Designing a minibinder for an SprT-like domain-containing protein

The site on this SprT-like domain-containing protein poses a problem of mixed chemistry. Its helices display aromatic and aliphatic side chains that gain from being covered, alongside charged ones that need water or a polar partner. An 82-residue helical minibinder has to accommodate both.

Target: MRTEKTVDDLCRKWQTLLRLRDWDIHVELFSAREFSEEDRQGEVFYDISTGQAIIHLLDVDAKLDTPFPYDLEKVLVHELLHLHFAIFEPEKEDSLRHDLWERTVEKMAQVMLRLHRQDNTEDGGR

Starting binder: NFFLEFVAAIRERFTELKERVGNNKEVLEAFIARLEVQKELVNEMRKVDKDEGLDQLADVLESAIKEFKAIADDDDDRRRRR

Predicted starting complex, target first:
Amino acid sequence: MRTEKTVDDLCRKWQTLLRLRDWDIHVELFSAREFSEEDRQGEVFYDISTGQAIIHLLDVDAKLDTPFPYDLEKVLVHELLHLHFAIFEPEKEDSLRHDLWERTVEKMAQVMLRLHRQDNTEDGGR
Amino acid sequence: NFFLEFVAAIRERFTELKERVGNNKEVLEAFIARLEVQKELVNEMRKVDKDEGLDQLADVLESAIKEFKAIADDDDDRRRRR
């Protein structure tokens, strides 16, 4: 189980990597029952005008009813990328466009993780 | 392609932002700075993922930066003339 300090350190790291240090971000670990919707792994609430955000991440010890493995770091990056592009995010009433937006944010999170994990492999295959 | 729909949403929202920002130079410069960071991030992604949508995202961000800079420059010219 990740401690609150460990998750906070991870958030500070990724705020730096994504150039989001101007945001005031609070991260909390939630059980599955605490989320507003079923089967969520993460969610973010933000206010662009104040630069404040709250991120909820599923506790790593929670059991998920899904075939896909849980990657807390990826879920955090996904939620942070919502903040990065928040000024462009479509209205929730346009559910099709919002769904496509969500899928694009997820793809970007996967790309950023691949880049970061590749850069941490020294010598690039020497 | 998800990125193409993402780009479309950005173009639509950018039109709205232009109307709201107007000629406010401080706000224009803040948005330009944010857009530059977003373009830099997208270009980092392009190093590891070949995707036409990422290319178009970089292009739309570049176009937005140029347009805001042009608005800021035009306002300076008007103020210098009395």

All structures and binding outcomes here are computational estimates, and none has been measured. Each step mutates the parent, meaning the best design so far. Residues belong to the binder unless marked as the target's.

Problem: What does A30Q do in helix 2?

Solution: The prediction is essentially unchanged, so the parent stays. Neither alanine nor the longer, polar glutamine makes steady contact with the target.

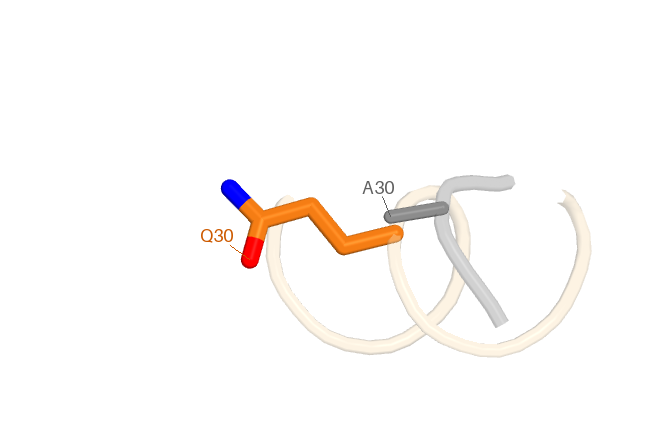
A30Q has no target residue close enough to draw; close-ups show old side chains in gray, new ones in orange and target residues in blue. Each close-up shows one of several predicted models, with close polar atoms joined by dashes; a bond that most other predictions lack is treated as absent in the text.

Problem: How does V37H fare on the same helix?

Solution: It ranks about level and is not kept. Valine touches target R19 and H84, while histidine touches only R19, suggesting that the H84 contact is dispensable here.

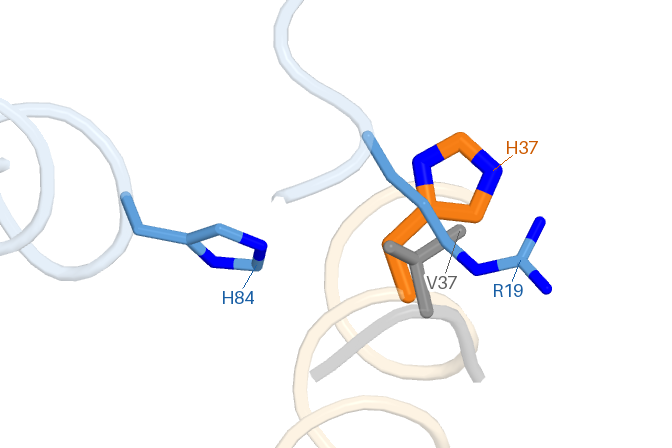
V37H beside target R19 and H84.

Problem: What follows from F6I and R13Q in helix 1?

Solution: The modelled interface deteriorates. F6 lies against target F85, W101, T104 and M108, but isoleucine reaches only W101 and T104. Q13 still meets target F88, as arginine did, while F2, A9 and L41 lose contacts. Poorer filling of the hydrophobic patch is a plausible cause, though the mutations are not separated.

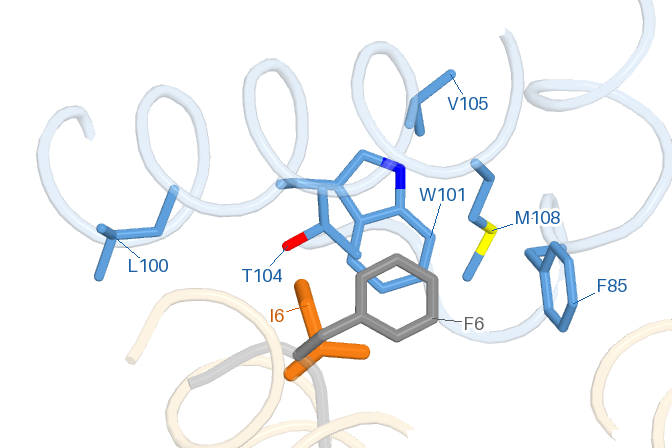
F6I among target F85, W101, T104 and M108.

Problem: What about combining F6S, V37Y and D49Y?

Solution: The variant scores far below the parent, with no reliable placement on the target. It gives up the F6 ring, puts bulk beside target R19, and removes the loop charge that paired with target K107 and R114. Any of these could contribute.

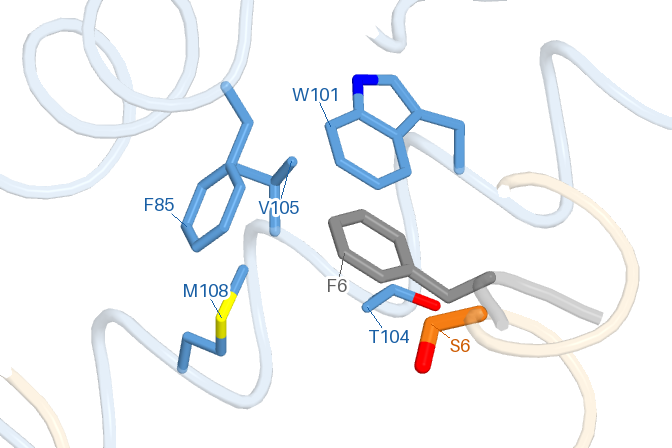
F6S with target F85, W101, T104 and M108.

Problem: How does helix 1 respond to F6H, I10H and R13F?

Solution: It comes out far behind in the prediction, again without a dependable binding arrangement. In the parent, I10 and R13 touch target F88. Polar histidines may be poor substitutes for the oily F6 and I10, but R13F could share the blame.

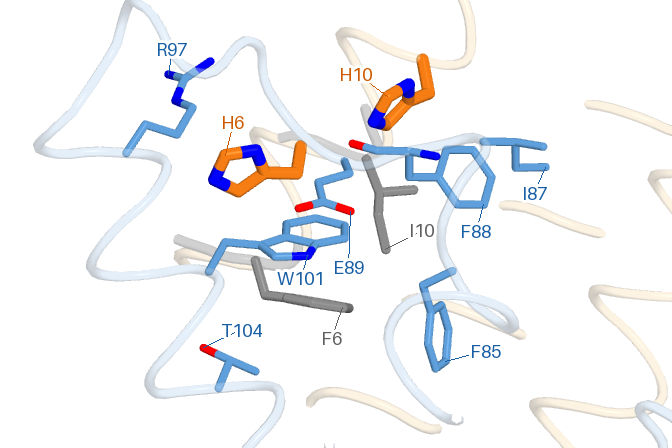
F6H and I10H, laid onto the parent's pose, near target F85, F88 and W101.

Problem: What happens with V37N?

Solution: The modelled interface improves greatly, and this becomes the parent. Asparagine keeps valine's contact with target R19 and leaves H84. Elsewhere, R34 gains a hydrogen bond to the backbone of target I48, and L41 reaches target F85. Histidine also left H84 without benefit, so the small amide may let helix 2 settle more closely.

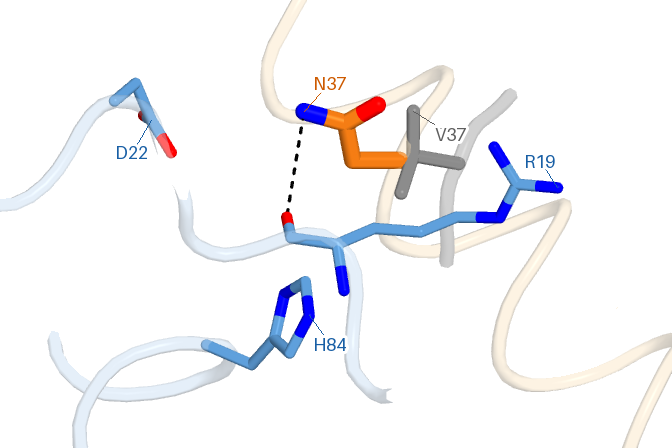
V37N near target R19, D22 and H84.

Problem: Does E5Q in helix 1 change the ranking?

Solution: Not appreciably, and it is left behind. The salt bridge to target R97 disappears, but glutamine stays against target L100 and adds contact with W101, including a hydrogen bond to its backbone. The exchange appears roughly even.

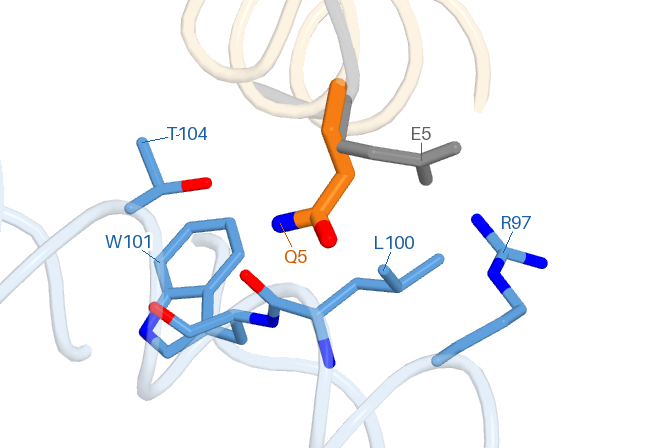
E5Q with target R97, L100 and W101.

Problem: One turn along, what does A9Y do?

Solution: The prediction holds steady, as does the parent. Alanine touches target W101; tyrosine instead meets F88, P90 and R97 and hydrogen-bonds to the F88 backbone. Losses elsewhere, including F6's contact with target M108, may cancel the gains.

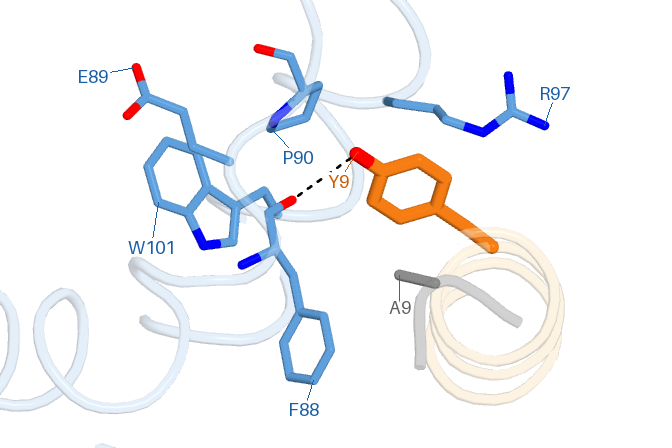
A9Y among target F88, P90, R97 and W101.

Problem: How do L17K, Q38R and E40D fare together?

Solution: They are computed to be strongly unfavorable. L17 in helix 1 touches target I87 and F88, whereas lysine finds no steady partner. R38 keeps glutamine's hydrogen bond to the backbone of target H84, and D40 stays against target R19. R34 loses its hydrogen bond to target I48. A charge replacing leucine beside hydrophobic residues is one possible cause.

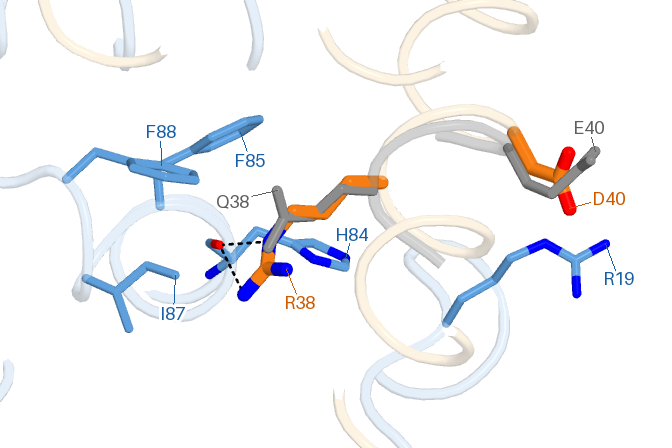
Q38R and E40D with target R19, H84, F85 and F88.

Problem: And Q38R alone?

Solution: It ranks alongside the parent and is not adopted. Arginine preserves the bond to target H84 while exchanging contact with F85 for F88. The previous drop therefore seems to require L17K, E40D or an interaction among the mutations.

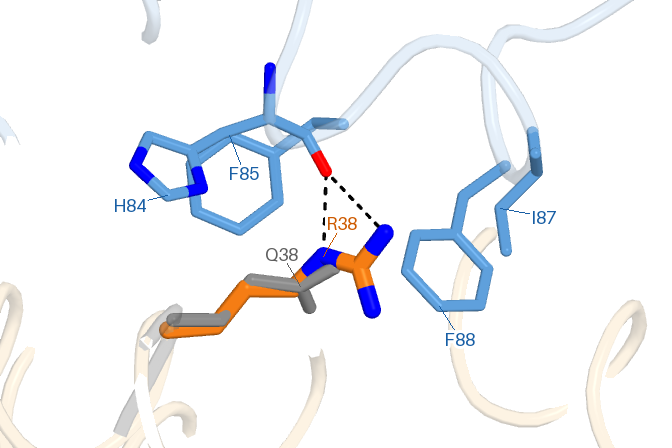
Q38R beside target H84, F85 and F88.

Problem: What is the effect of V42F in helix 2?

Solution: The modelled interface deteriorates sharply. Valine only grazes target F85, while phenylalanine presses against F85 and M108. However, L41 loses F85, F6 loses M108, and F2 loses its backbone hydrogen bond to target T104. The ring probably crowds out neighbors that already cover this surface.

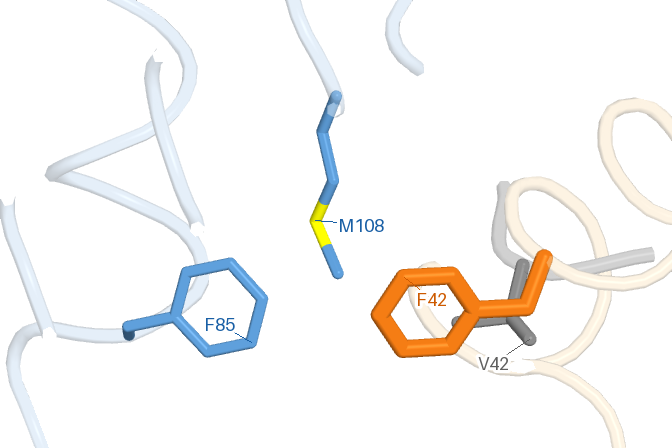
V42F against target F85 and M108.

Problem: What comes of E5R, A9I and L41V?

Solution: The variant comes out ahead in the prediction, and all three carry forward. R5 retains target L100 without the salt bridge to R97. I9 extends alanine's contact with target W101 to R97 and L100. V41 keeps target L18, H84 and M112, trading F85 for R19. I10 and F14 also gain contacts with target W101 and F88, respectively. Better coverage around these aromatics may help, but no mutation can be credited individually.

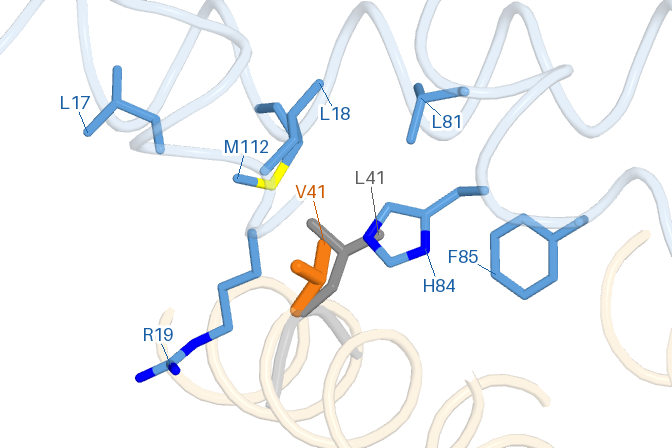
L41V among target L18, R19, H84, F85 and M112.

Problem: Where do F2L, R20A and R34L leave the design?

Solution: It ranks far worse, and the modelled binder shifts position. F2, at the start of helix 1, touches target L100, R103 and K107; leucine holds none of them. Position 20 has no steady contact either way. L34 merely brushes target I87, giving up arginine's salt bridge to D22, contact with W23 and hydrogen bond to I48. Losing that polar anchor is a plausible contributor.

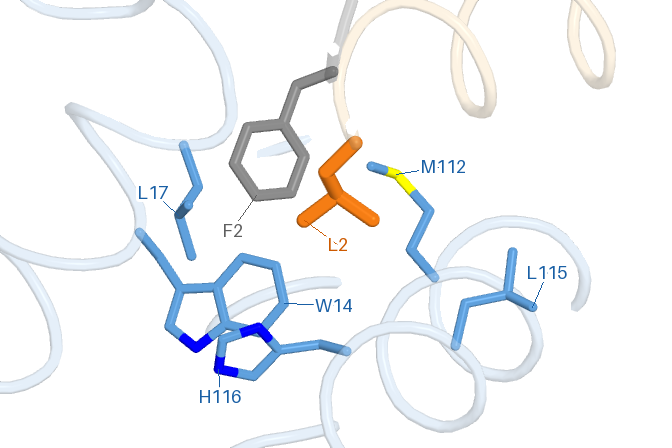
F2L, with the old binder laid onto the new pose, near target W14, L17, M112, L115 and H116.

Problem: What do F2E and A64M do together?

Solution: They score above the parent and are both kept. Glutamate stays against target L100 and R103 and forms salt bridges with R103 and K107, a charge pairing unavailable to phenylalanine or leucine. In helix 3, methionine reaches target F88, where alanine had no steady contact. Either or both could explain the gain.

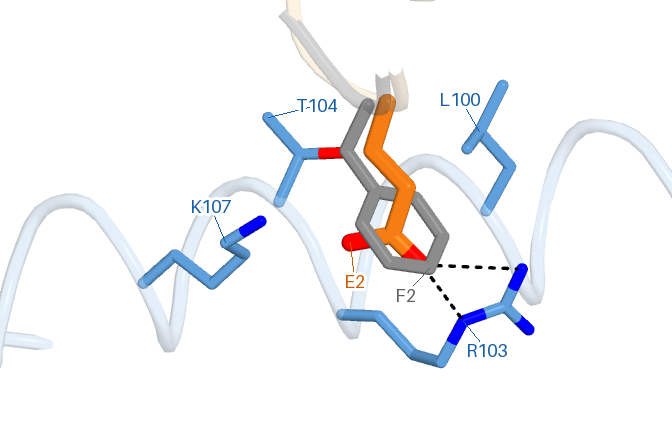
F2E with target L100, R103 and K107.

Problem: Next door, how does F3L compare?

Solution: The prediction barely moves, so F3 stays. Leucine retains target T104 but loses the ring's contacts with K107 and M108. The contacts do not explain why this costs so little.

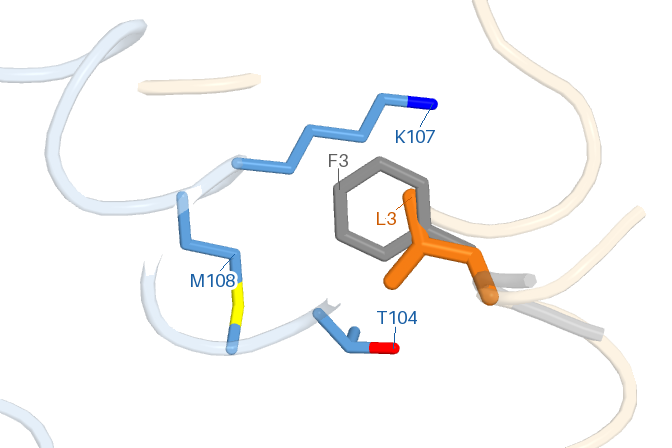
F3L beside target T104, K107 and M108.

Problem: What follows from R13S, F14Q and L17M in helix 1?

Solution: The combination is computed to be unfavorable. R13 touches target F88 and E89 and hydrogen-bonds to the F88 backbone; serine hardly reaches F88. Q14 loses phenylalanine's contact with that same ring. M17 meets target I87 and F88 more fully than leucine now does, but apparently cannot compensate.

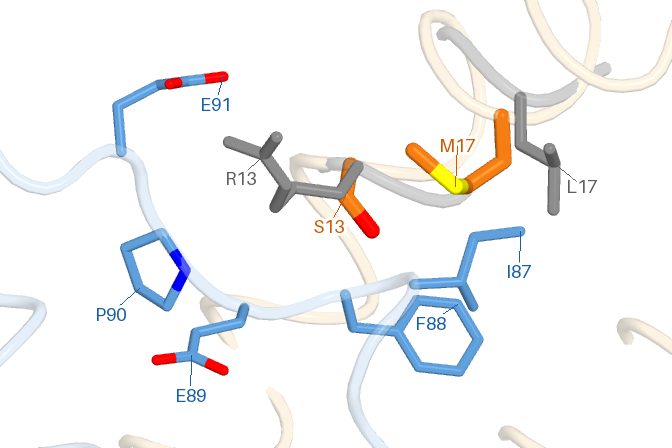
R13S and L17M near target I87, F88 and E89.

Problem: How does the design respond to F6M, N37V and E44W?

Solution: It falls far behind in the prediction. M6 retains target W101, T104 and M108 but loses F85. V37 gives up asparagine's hydrogen bond to the backbone of target R19, and R34 loses target W23 and I48. W44 spreads over target L17, R19, M112 and L115, where glutamate made little contact. Reversing the helpful V37N is a reasonable suspect, though the other mutations may also hurt.

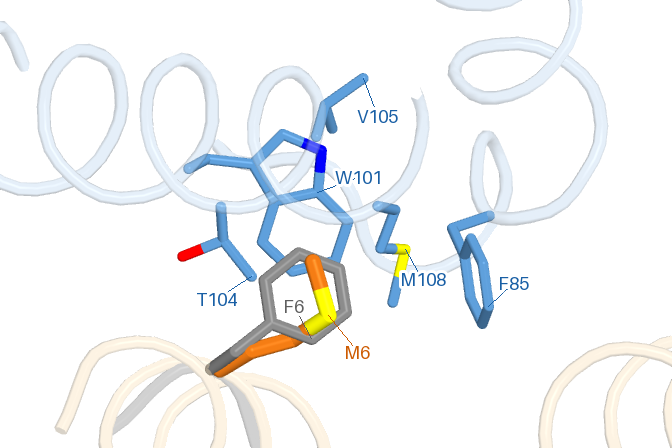
F6M among target F85, W101, T104 and M108.

Problem: What does L17F do by itself?

Solution: It ranks about the same and is not retained. Leucine skims target I87 and F88; phenylalanine settles against I87, while L35 loses F88. One hydrophobic contact seems to replace another.

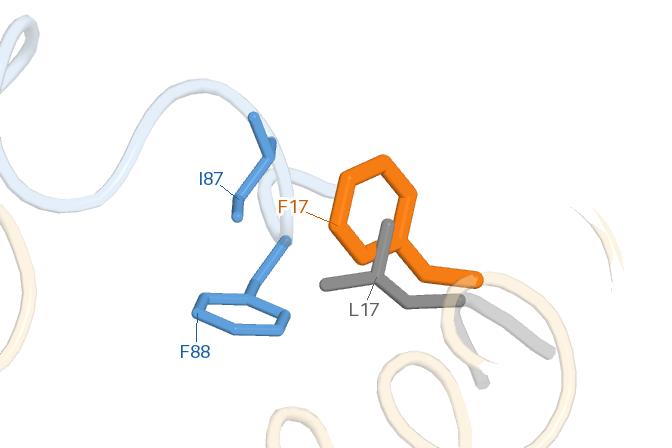
L17F beside target I87 and F88.

Problem: What is the effect of L35M in helix 2?

Solution: The computed result is a near tie, leaving the parent in place. Methionine loses leucine's contact with target F88, but L17 picks that ring up, perhaps compensating.

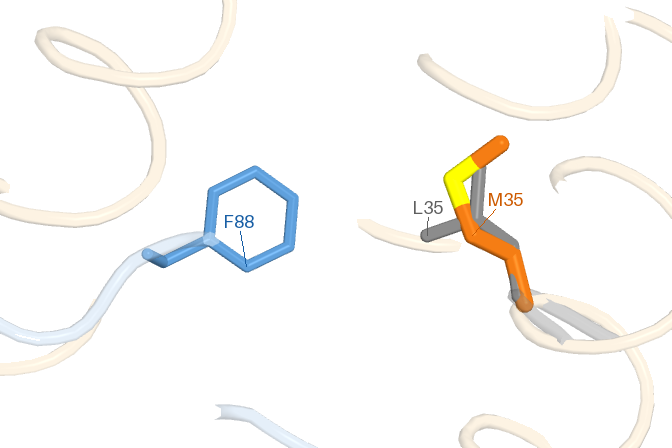
L35M near target F88.

The best design carries F2E, E5R, A9I, V37N, L41V and A64M. It ranks far better than the start, with a confidently predicted interface.

Final binder: NEFLRFVAIIRERFTELKERVGNNKEVLEAFIARLENQKEVVNEMRKVDKDEGLDQLADVLESMIKEFKAIADDDDDRRRRR

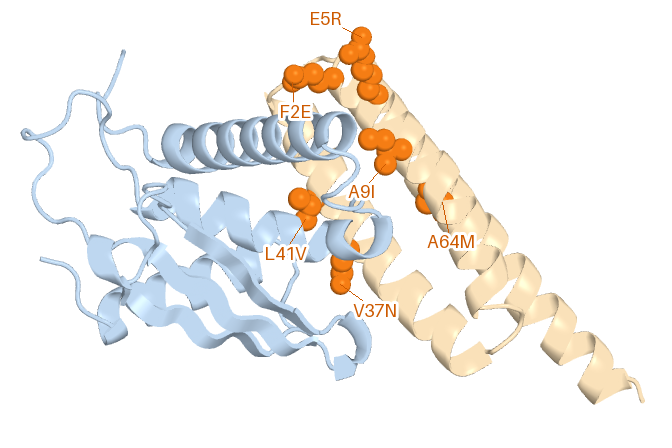
The final complex, with the target pale blue, the binder pale orange and side chains that differ from the start as orange spheres.

For this target, the predictions favor a hydrophobic center with well-matched polar edges. F6 covers target F85, W101 and M108, and every variant replacing it ranks worse, although each carries other mutations. I9 and I10 add aliphatic cover around target W101, while I10, F14 and M64 meet target F88. V41 and M45 cover the surface around target M112.

At the edges, the clearest predicted preference is asparagine at 37, beside target R19. The favored design also has an acid at 2 facing target R103 and K107, arginine at 34 pairing with target D22, and D49 pairing with target R114. Long polar side chains at 13 and 38 reach the backbones of target F88 and H84. Positions 3, 17, 30 and 35 tolerate the single mutations tried.

The predictions argue against a bulky ring at 42 and, less directly, against stripping the polar anchors or putting polar groups at the hydrophobic positions 6, 10, 14 and 17. They favor new contacts that leave neighboring side chains well seated.